# Designing a minibinder against a DUF2203 family protein

The surface covered by the binder is a largely helical face of a DUF2203 family protein from Chloroflexota, where nonpolar side chains lie among arginines and other charged residues. The binder, 66 residues long, meets it mainly with its first and third helices.

Target sequence: METRYFSVEEANELLADIEPLMERLLERRTKVVESRQQIYQLLAAGNSDFGGPAASELAQDFMVIERLARKIRSHGCIIKDLNNGLVDFLSKRDGREIYLCWRYGEPRVEFFHELHMGFKGRQHI

Starting binder sequence: DEDDENLKEEDYEFLKLVKEFFKDIFKVHEKKDEVEKDYEKLIENAKKMTVKEFFKELEKILKKFL

Here is the predicted structure of the unmutated complex.
């Protein structure tokens, strides 16, 4: 199918939809990380008494994260780093392909980088 | 239906989160070699599974583990 390119304006318009989804995703990720820390500490101390409801809840947490990630990607963007909420939009600059780059917490899409570069290589638009 | 779709290549960041959850946790559980094998099989087959199948198997692994 055809490749979609985003303008800076289009990417910024999508943030109204993407930002709330990423917020919910990262909140649920935090819950999973906290659950892991509790389980690890109890297992390291020789305890293993959590039960089936906790397992089902954790599986549901993972499922919610995947669904939110899929919803974000349905706008045509790429999640590059789920831990930091990093999203790229394929675009063009001076006739070549680049990624417009947004990290959760930034108020707008204001950075880009070459396709083979990452967040560390991004430049201000 | 979303649950009938396979996990895709774009889900690699999600799969990394699952892997991070299980990283080193098997070392502190003395009798979980069986669960670790089930986990490894799940990760190996993830991209060939529907979303529904993946989370059903993940839940089974977590129930054995917890």
């Amino acid at each position: 199918m055809e490749t979609r390119y985003f303008s800076v304006e289009e990417a910024n318009e999508l943030l109204a939809d993407i930002e709330p989804l990423m917020e919910r995703l990262l909140e649920r990720r935090t819950k999973v990380v906290e659950s892991r820390q509790q389980i690890y500490q109890l297992l390291a101390a020789g305890n293993s008494d959590f039960g089936g409801p906790a397992a089902s809840e954790l599986a549901q947490d993972f499922m919610v994260i995947e669904r939110l990630a899929r919803k974000i990607r349905s706008h045509g963007c790429i999640i590059k780093d789920l831990n930091n909420g990093l999203v790229d939009f394929l675009s063009k600059r001076d006739g070549r392909e680049i990624y417009l780059c947004w990290r959760y917490g930034e108020p707008r899409v204001e950075f880009f980088h070459e396709l083979h570069m990452g967040f560390k290589g991004r430049q201000h638009i | 239906d979303e649950d009938d779709e396979n996990l895709k290549e774009e889900d690699y960041e999600f799969l990394k989160l699952v892997k991070e959850f299980f990283k080193d946790i098997f070392k502190v559980h003395e009798k979980k070699d069986e669960v670790e094998k089930d986990y490894e099989k799940l990760i190996e087959n993830a991209k060939k599974m529907t979303v529904k199948e993946f989370f059903k198997e993940l839940e089974k692994i977590l129930k054995k583990f917890l």

All structures and binding effects here are model predictions, so experiments could tell a different story. Each step makes one or two substitutions in the binder and compares the outcome with the running best, initially the starting design.

## Step 1: Leucine 66 to aspartate

The binder's last residue, Leu66, rests against the target's Ile39, Phe50 and Ala55. What happens with an aspartate there?

Result: The substitution is predicted to diminish binding and is dropped. Asp66 touches the target's Gly51 and hydrogen-bonds to its backbone, but gives up the leucine's contacts. A short, charged side chain is probably a poor match for this nonpolar patch.

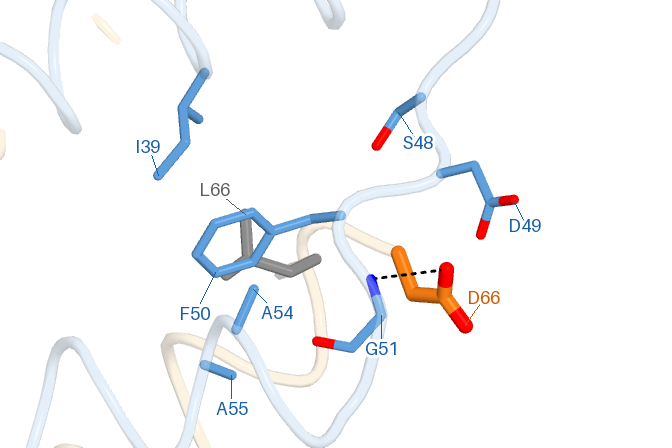
Leucine 66 to aspartate near the target's Ile39, Phe50, Gly51 and Ala55, with the old side chain gray, the new one orange and target residues blue. In every panel, a dashed line is a polar contact in that particular model; the text follows the consensus of the predictions, so the two can differ.

## Step 2: Glutamate 10 to asparagine

In the binder's first helix, Glu10 lies against the target's Arg73 and shares a backbone hydrogen bond with it. How does a shorter, neutral amide compare?

Result: The design ranks about level, so the running best stands. Asn10 still touches Arg73 without the hydrogen bond, while binder Leu66 gains a backbone hydrogen bond with target Phe50. The glutamate's charge seems to contribute little.

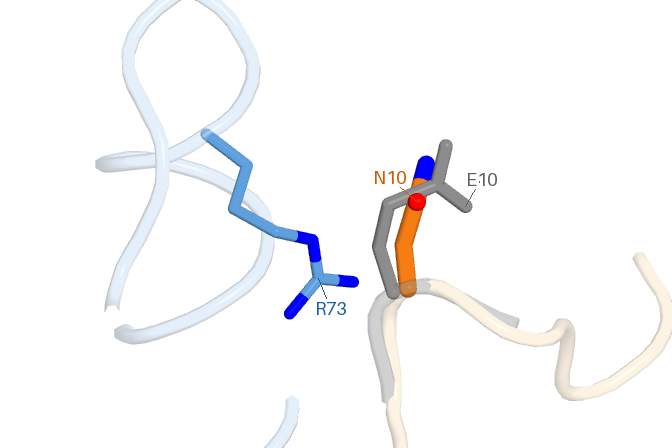
Glutamate 10 to asparagine, beside the target's Arg73.

## Step 3: Leucine 7 to asparagine, valine 51 to leucine

Binder Leu7, in the opening loop, contacts the target's Glu66. Val51, in the third helix, only grazes the target's Glu66 and Arg70. What follows from making the first polar and the second larger?

Result: The calculation strongly disfavors the pair, and neither is kept. Leu51 now leans on both target residues, but Asn7 has no lasting contact, and binder Asp3 loses its salt bridge to target Arg67. Despite a new salt bridge between binder Glu20 and target Arg29, loosening of the opening loop may explain the decline. Either substitution could be responsible.

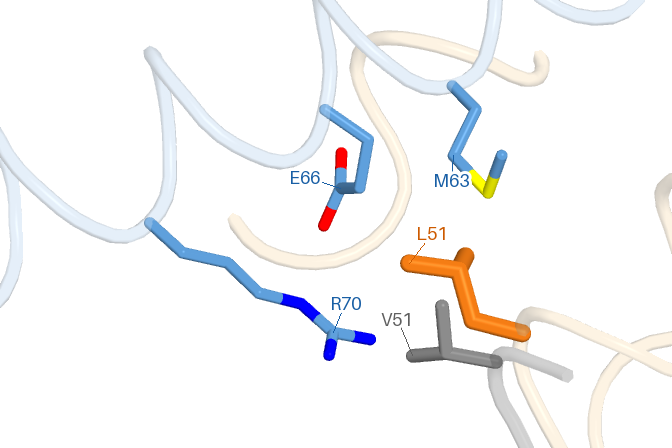
Valine 51 to leucine, with the target's Met63, Glu66 and Arg70.

## Step 4: Glutamate 10 to aspartate, isoleucine 25 to leucine

Binder Glu10 sits against the target's Arg73, and Ile25, farther along the first helix, touches the target's Leu43. Do two conservative substitutions matter?

Result: Together they are predicted to boost binding, and both enter the running best. Asp10 keeps the glutamate's contacts and adds a salt bridge to Arg73, while Leu25 shifts onto the target's Arg36 and Tyr40. The shorter acid may place its charge better, and leucine generally suits a helix better than isoleucine, but their contributions cannot be separated.

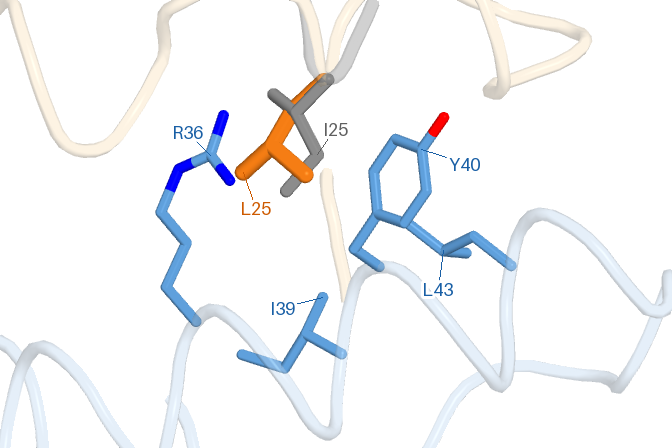
Isoleucine 25 to leucine, among the target's Arg36, Ile39, Tyr40 and Leu43.

## Step 5: Aspartate 11 to glutamine, phenylalanine 14 to tyrosine

Binder Asp11 forms a salt bridge with the target's Arg73 but also lies against the like-charged Glu66. Binder Phe14 contacts the target's Phe62 and Glu66. How do a neutral amide and an added hydroxyl fare?

Result: This design ranks lower and is set aside. Gln11 hydrogen-bonds to Glu66 and touches Arg73, and Tyr14 hydrogen-bonds to the backbone of Phe62 and reaches target Ile65. However, the salt bridge disappears, as do hydrogen bonds from binder Asp10 to Arg73 and from binder Glu13 to target Leu82. The new bonds apparently fail to repay those losses.

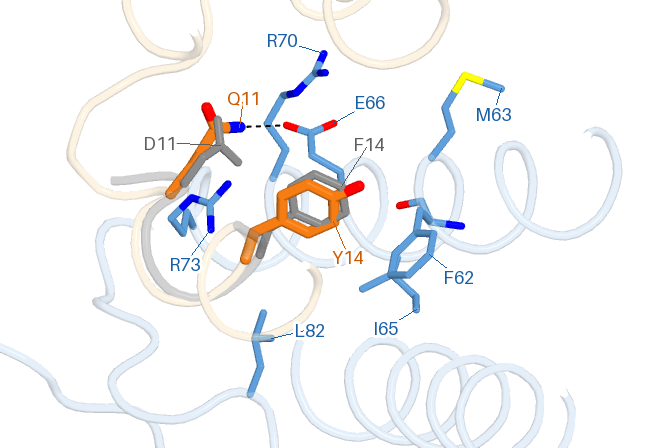
Aspartate 11 to glutamine and phenylalanine 14 to tyrosine, near the target's Phe62, Ile65, Glu66 and Arg73.

## Step 6: Glutamate 20 to methionine, leucine 58 to tyrosine

Binder Glu20 has a hydrogen bond to the target's Asn83 and a backbone one with Arg36. Binder Leu58, in the third helix, meets the target's Phe62. What does this pair of substitutions do?

Result: It is expected to hurt binding badly, and the running best is unchanged. Met20 finds no stable partner, while Tyr58 touches the target's Ala59 as well as Phe62. Binder Phe21 and Lys23 lose backbone hydrogen bonds with Arg36, which pairs with binder Asp24 instead. Lost polar contacts or crowding by the tyrosine could each be the cause.

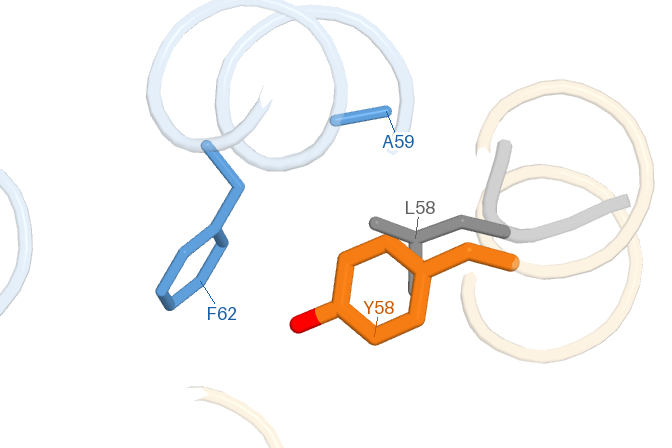
Leucine 58 to tyrosine, next to the target's Ala59 and Phe62.

## Step 7: Glutamate 13 to proline, phenylalanine 22 to leucine

Binder Glu13 touches the target's Lys80 and Leu82, hydrogen-bonds to the Leu82 backbone and sits near the like-charged Asp81. Binder Phe22 has no persistent target contact. What is the effect of these two substitutions in the first helix?

Result: The calculation favors them, and both are carried forward. Pro13 rests on Leu82, and Leu22 stays off the target. Binder Phe14 reaches target Ile65, and binder Asp24 gains a salt bridge to target Arg36 and a backbone hydrogen bond with Tyr40. Meanwhile, binder residues 20, 21 and 23 lose their backbone bonds with Arg36. Removing the repulsion from Asp81 may help, and proline is often tolerated near a helix's start, though Leu22 could also act indirectly.

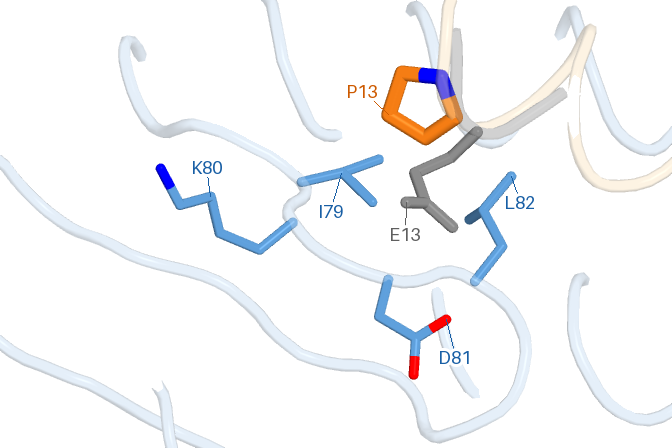
Glutamate 13 to proline, beside the target's Ile79, Lys80, Asp81 and Leu82.

## Step 8: Aspartate 11 to glutamine

Binder Asp11 still lies between attraction to the target's Arg73 and repulsion from its Glu66. What does glutamine do on its own?

Result: Predicted binding is essentially unchanged, and Asp11 stays. Gln11 makes no lasting target contact, so in this design the lost attraction and the relieved repulsion may roughly cancel.

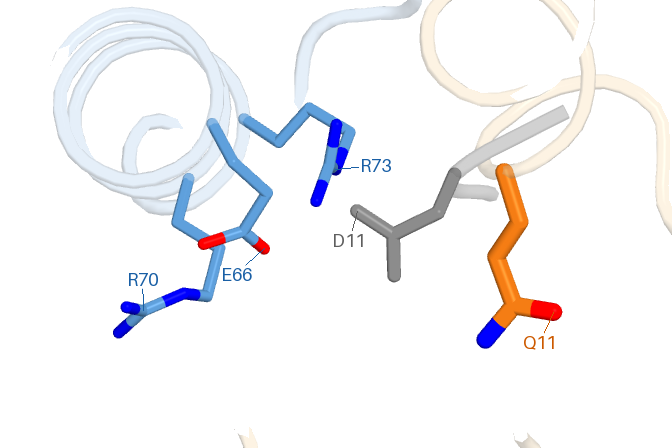
Aspartate 11 to glutamine, with the target's Glu66, Arg70 and Arg73.

## Step 9: Valine 28 to proline

Binder Val28, in the loop after the first helix, has no regular target contact in the running best. Does proline make a difference?

Result: The calculation shows no clear preference, and valine remains. Pro28 touches the target's Tyr40, but this contact at the edge of the interface seems to add little.

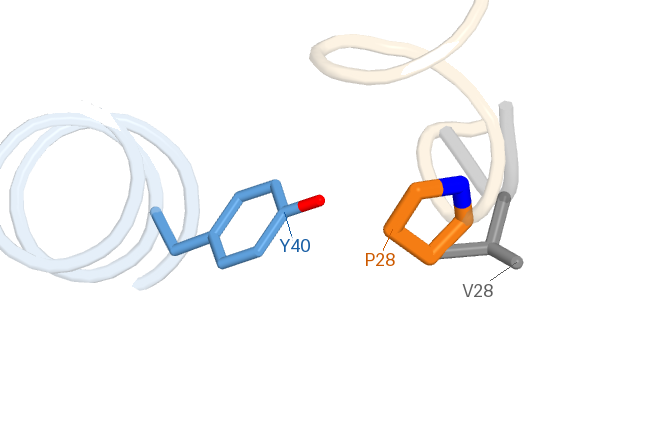
Valine 28 to proline, near the target's Tyr40.

## Step 10: Glutamate 2 to isoleucine, proline 13 to leucine

Binder Glu2 only brushes the target's Arg67 and Arg70, while Pro13 sits on the target's Leu82. How do branched nonpolar side chains perform here?

Result: The ranking hardly moves, and neither substitution is adopted. Ile2 lies against Arg70, and Leu13 contacts target Lys80 in place of Leu82. Binder Leu7 leaves target Glu66, and binder Asp10 loses its backbone bond with Arg73. Gains and losses may offset each other.

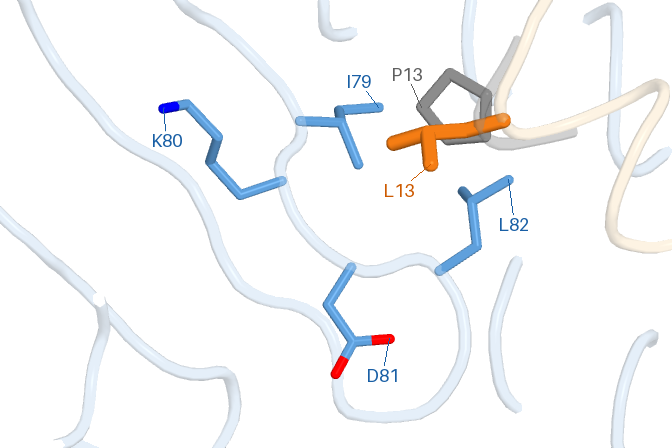
Proline 13 to leucine, alongside the target's Ile79, Lys80, Asp81 and Leu82.

## Step 11: Lysine 52 to arginine

Binder Lys52, in the third helix, has no sustained contact with the target. Does exchanging one positive side chain for another matter?

Result: The design ranks higher and becomes the running best. Arg52 also stays clear of the target, while binder Glu5 loses a salt bridge to target Arg70 and binder Leu66 leaves target Ala54. The contacts do not explain the gain, which might arise within the binder's own fold.

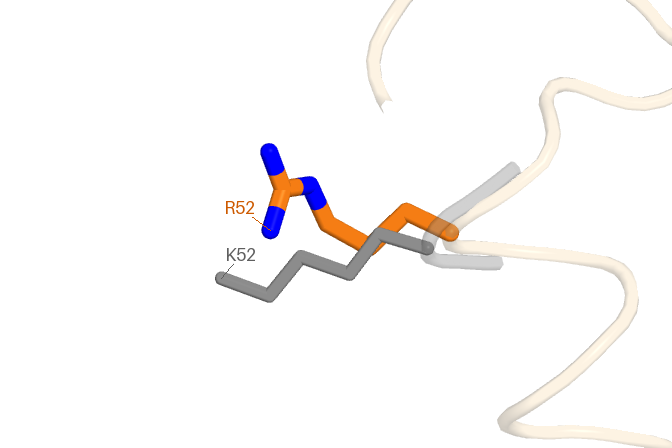
Lysine 52 to arginine, with no target residue close enough to be drawn.

## Step 12: Phenylalanine 55 to tyrosine, glutamate 59 to leucine

In the binder's third helix, Phe55 lies across the target's Phe62, Met63 and Glu66. Binder Glu59 touches the target's Ala59 and hydrogen-bonds to Ser56. What if the first becomes more polar and the second nonpolar?

Result: The pair is expected to hurt binding and is not kept. Tyr55 retains only Met63, and Leu59 touches the target's Ala55 and Ala59 but cannot bond to Ser56. Binder Leu66 also slips off target Ile39. Both poorer ring packing and the missing hydrogen bond are plausible causes.

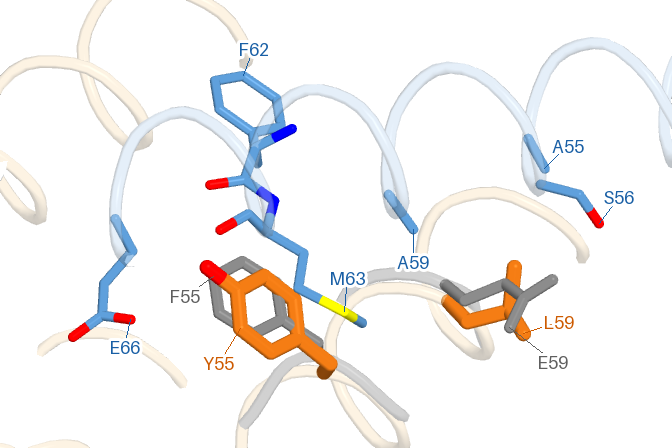
Phenylalanine 55 to tyrosine and glutamate 59 to leucine, facing the target's Ala55, Ser56, Ala59, Phe62, Met63 and Glu66.

## Step 13: Proline 13 to tyrosine

Binder Pro13 now nestles against the target's Ile79 and Leu82. How does an aromatic ring fare there?

Result: Tyrosine is disfavored by the calculation, so proline stays. Tyr13 contacts target Lys80 instead. Binder Leu17 moves from the target's Arg29 and Ile65 to Leu82, and binder Asp10 loses its backbone bond with Arg73. Since leucine was tolerated in step 10, the bulkier ring may be displacing this part of the helix.

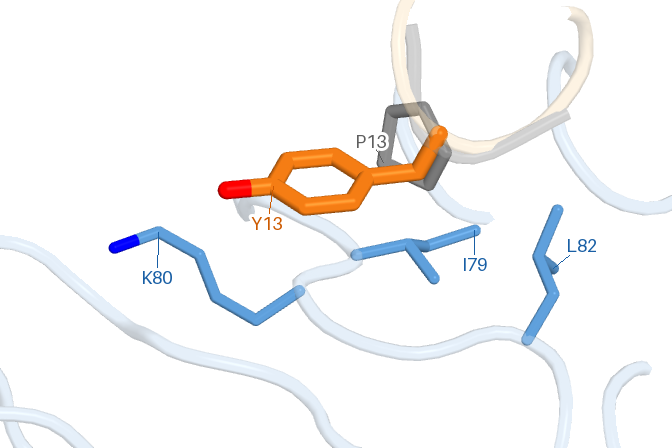
Proline 13 to tyrosine, by the target's Ile79, Lys80 and Leu82.

## Step 14: Aspartate 11 to glutamine

Binder Asp11 keeps its salt bridge to the target's Arg73 and its closeness to Glu66. How does glutamine compare now that the binder carries Arg52?

Result: This time it is predicted to diminish binding, and aspartate is retained. Gln11 hydrogen-bonds to both target residues, but the salt bridge goes, along with binder Asp10's backbone bond with Arg73 and Pro13's contact with target Ile79. Given the level outcome in step 8, aspartate's advantage seems to depend on the surrounding design.

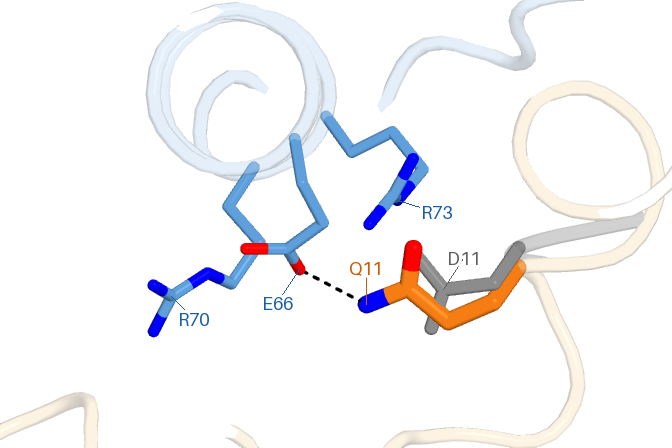
Aspartate 11 to glutamine, near the target's Glu66, Arg70 and Arg73.

## Step 15: Phenylalanine 21 to methionine

Binder Phe21, in the first helix, fits against the target's Val32, Leu58 and Phe62. What happens when a flexible chain replaces the ring?

Result: The two designs rank about equally, and phenylalanine stays. Met21 keeps Val32 and Phe62, trading Leu58 for the target's Arg29 and Val33, while binder Glu20 hydrogen-bonds to target Asn83. This site appears to accept nonpolar bulk with or without a ring.

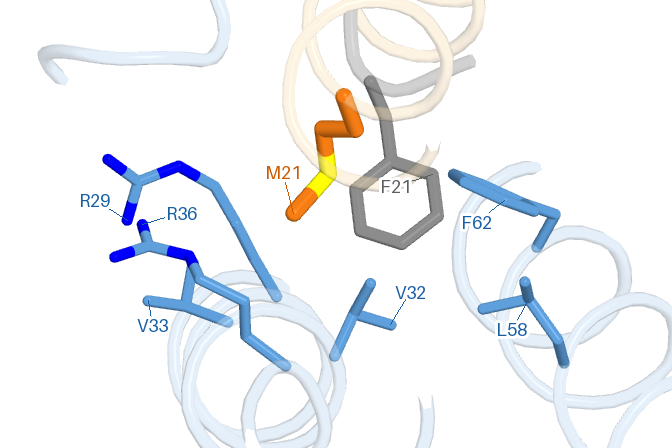
Phenylalanine 21 to methionine, among the target's Arg29, Val32, Val33, Leu58 and Phe62.

## Step 16: Phenylalanine 14 to tyrosine

Binder Phe14 lies against the target's Phe62, Ile65 and Glu66. What does adding a hydroxyl do with no accompanying substitution?

Result: The design ranks far lower and is discarded. The model cannot place this binder on the target reliably, so no new contacts can be described. The hydroxyl may be hard to accommodate in this largely nonpolar site, which also fits the decline in step 5.

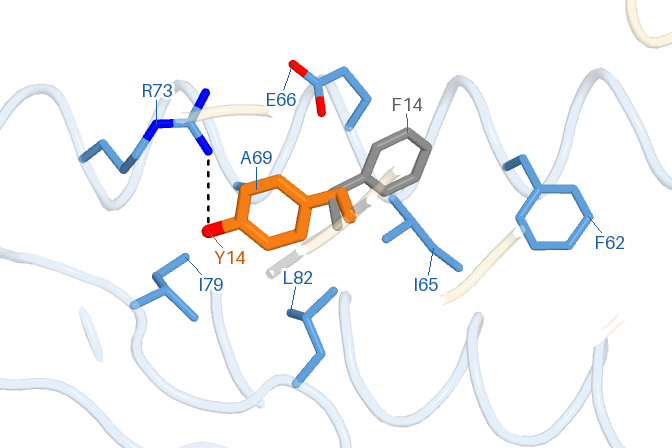
Phenylalanine 14 to tyrosine, with the target's Phe62, Ile65, Glu66, Ala69 and Ile79.

## The best design

The overall best comes from step 11 and carries Asp10, Pro13, Leu22, Leu25 and Arg52. It ranks far higher than the starting design, and its interface is predicted with confidence.

Final binder sequence: DEDDENLKEDDYPFLKLVKEFLKDLFKVHEKKDEVEKDYEKLIENAKKMTVREFFKELEKILKKFL

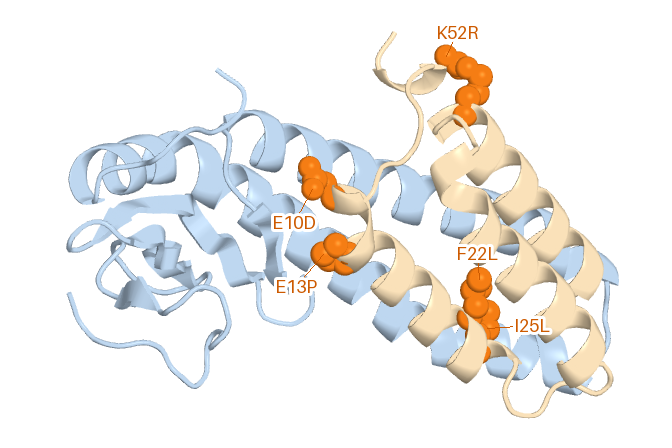
The final complex, with the target pale blue, the binder pale orange and side chains that differ from the start as orange spheres.

## What this target wants from a binder

The predictions favor a nonpolar core around the target's Phe62, supplied by binder Phe14, Val18, Phe21, Phe55 and Leu58. Position 14 prefers phenylalanine, while position 21 also accepts methionine. Binder Leu25 and Leu66 extend this packing to the target's Ile39, and compact Pro13 suits the patch at Ile79 and Leu82.

Around that core, the favored design sets acidic residues against the target's arginines: binder Glu2 and Asp3 at Arg70, Asp3 also at Arg67, Asp10 and Asp11 at Arg73, and Asp24 at Arg36. Binder Glu59 hydrogen-bonds to target Ser56. Arginine is preferred over lysine at binder position 52, for reasons the interface does not reveal.

The predictions argue against tyrosine at binder positions 13 and 14 and aspartate at 66, and glutamine at 11 is at best neutral. Asn7 with Leu51, Met20 with Tyr58, and Tyr55 with Leu59 are disfavored as pairs, with the blame unresolved. A new hydrogen bond alone does not promise better predicted binding, especially when existing packing or a salt bridge is lost in exchange.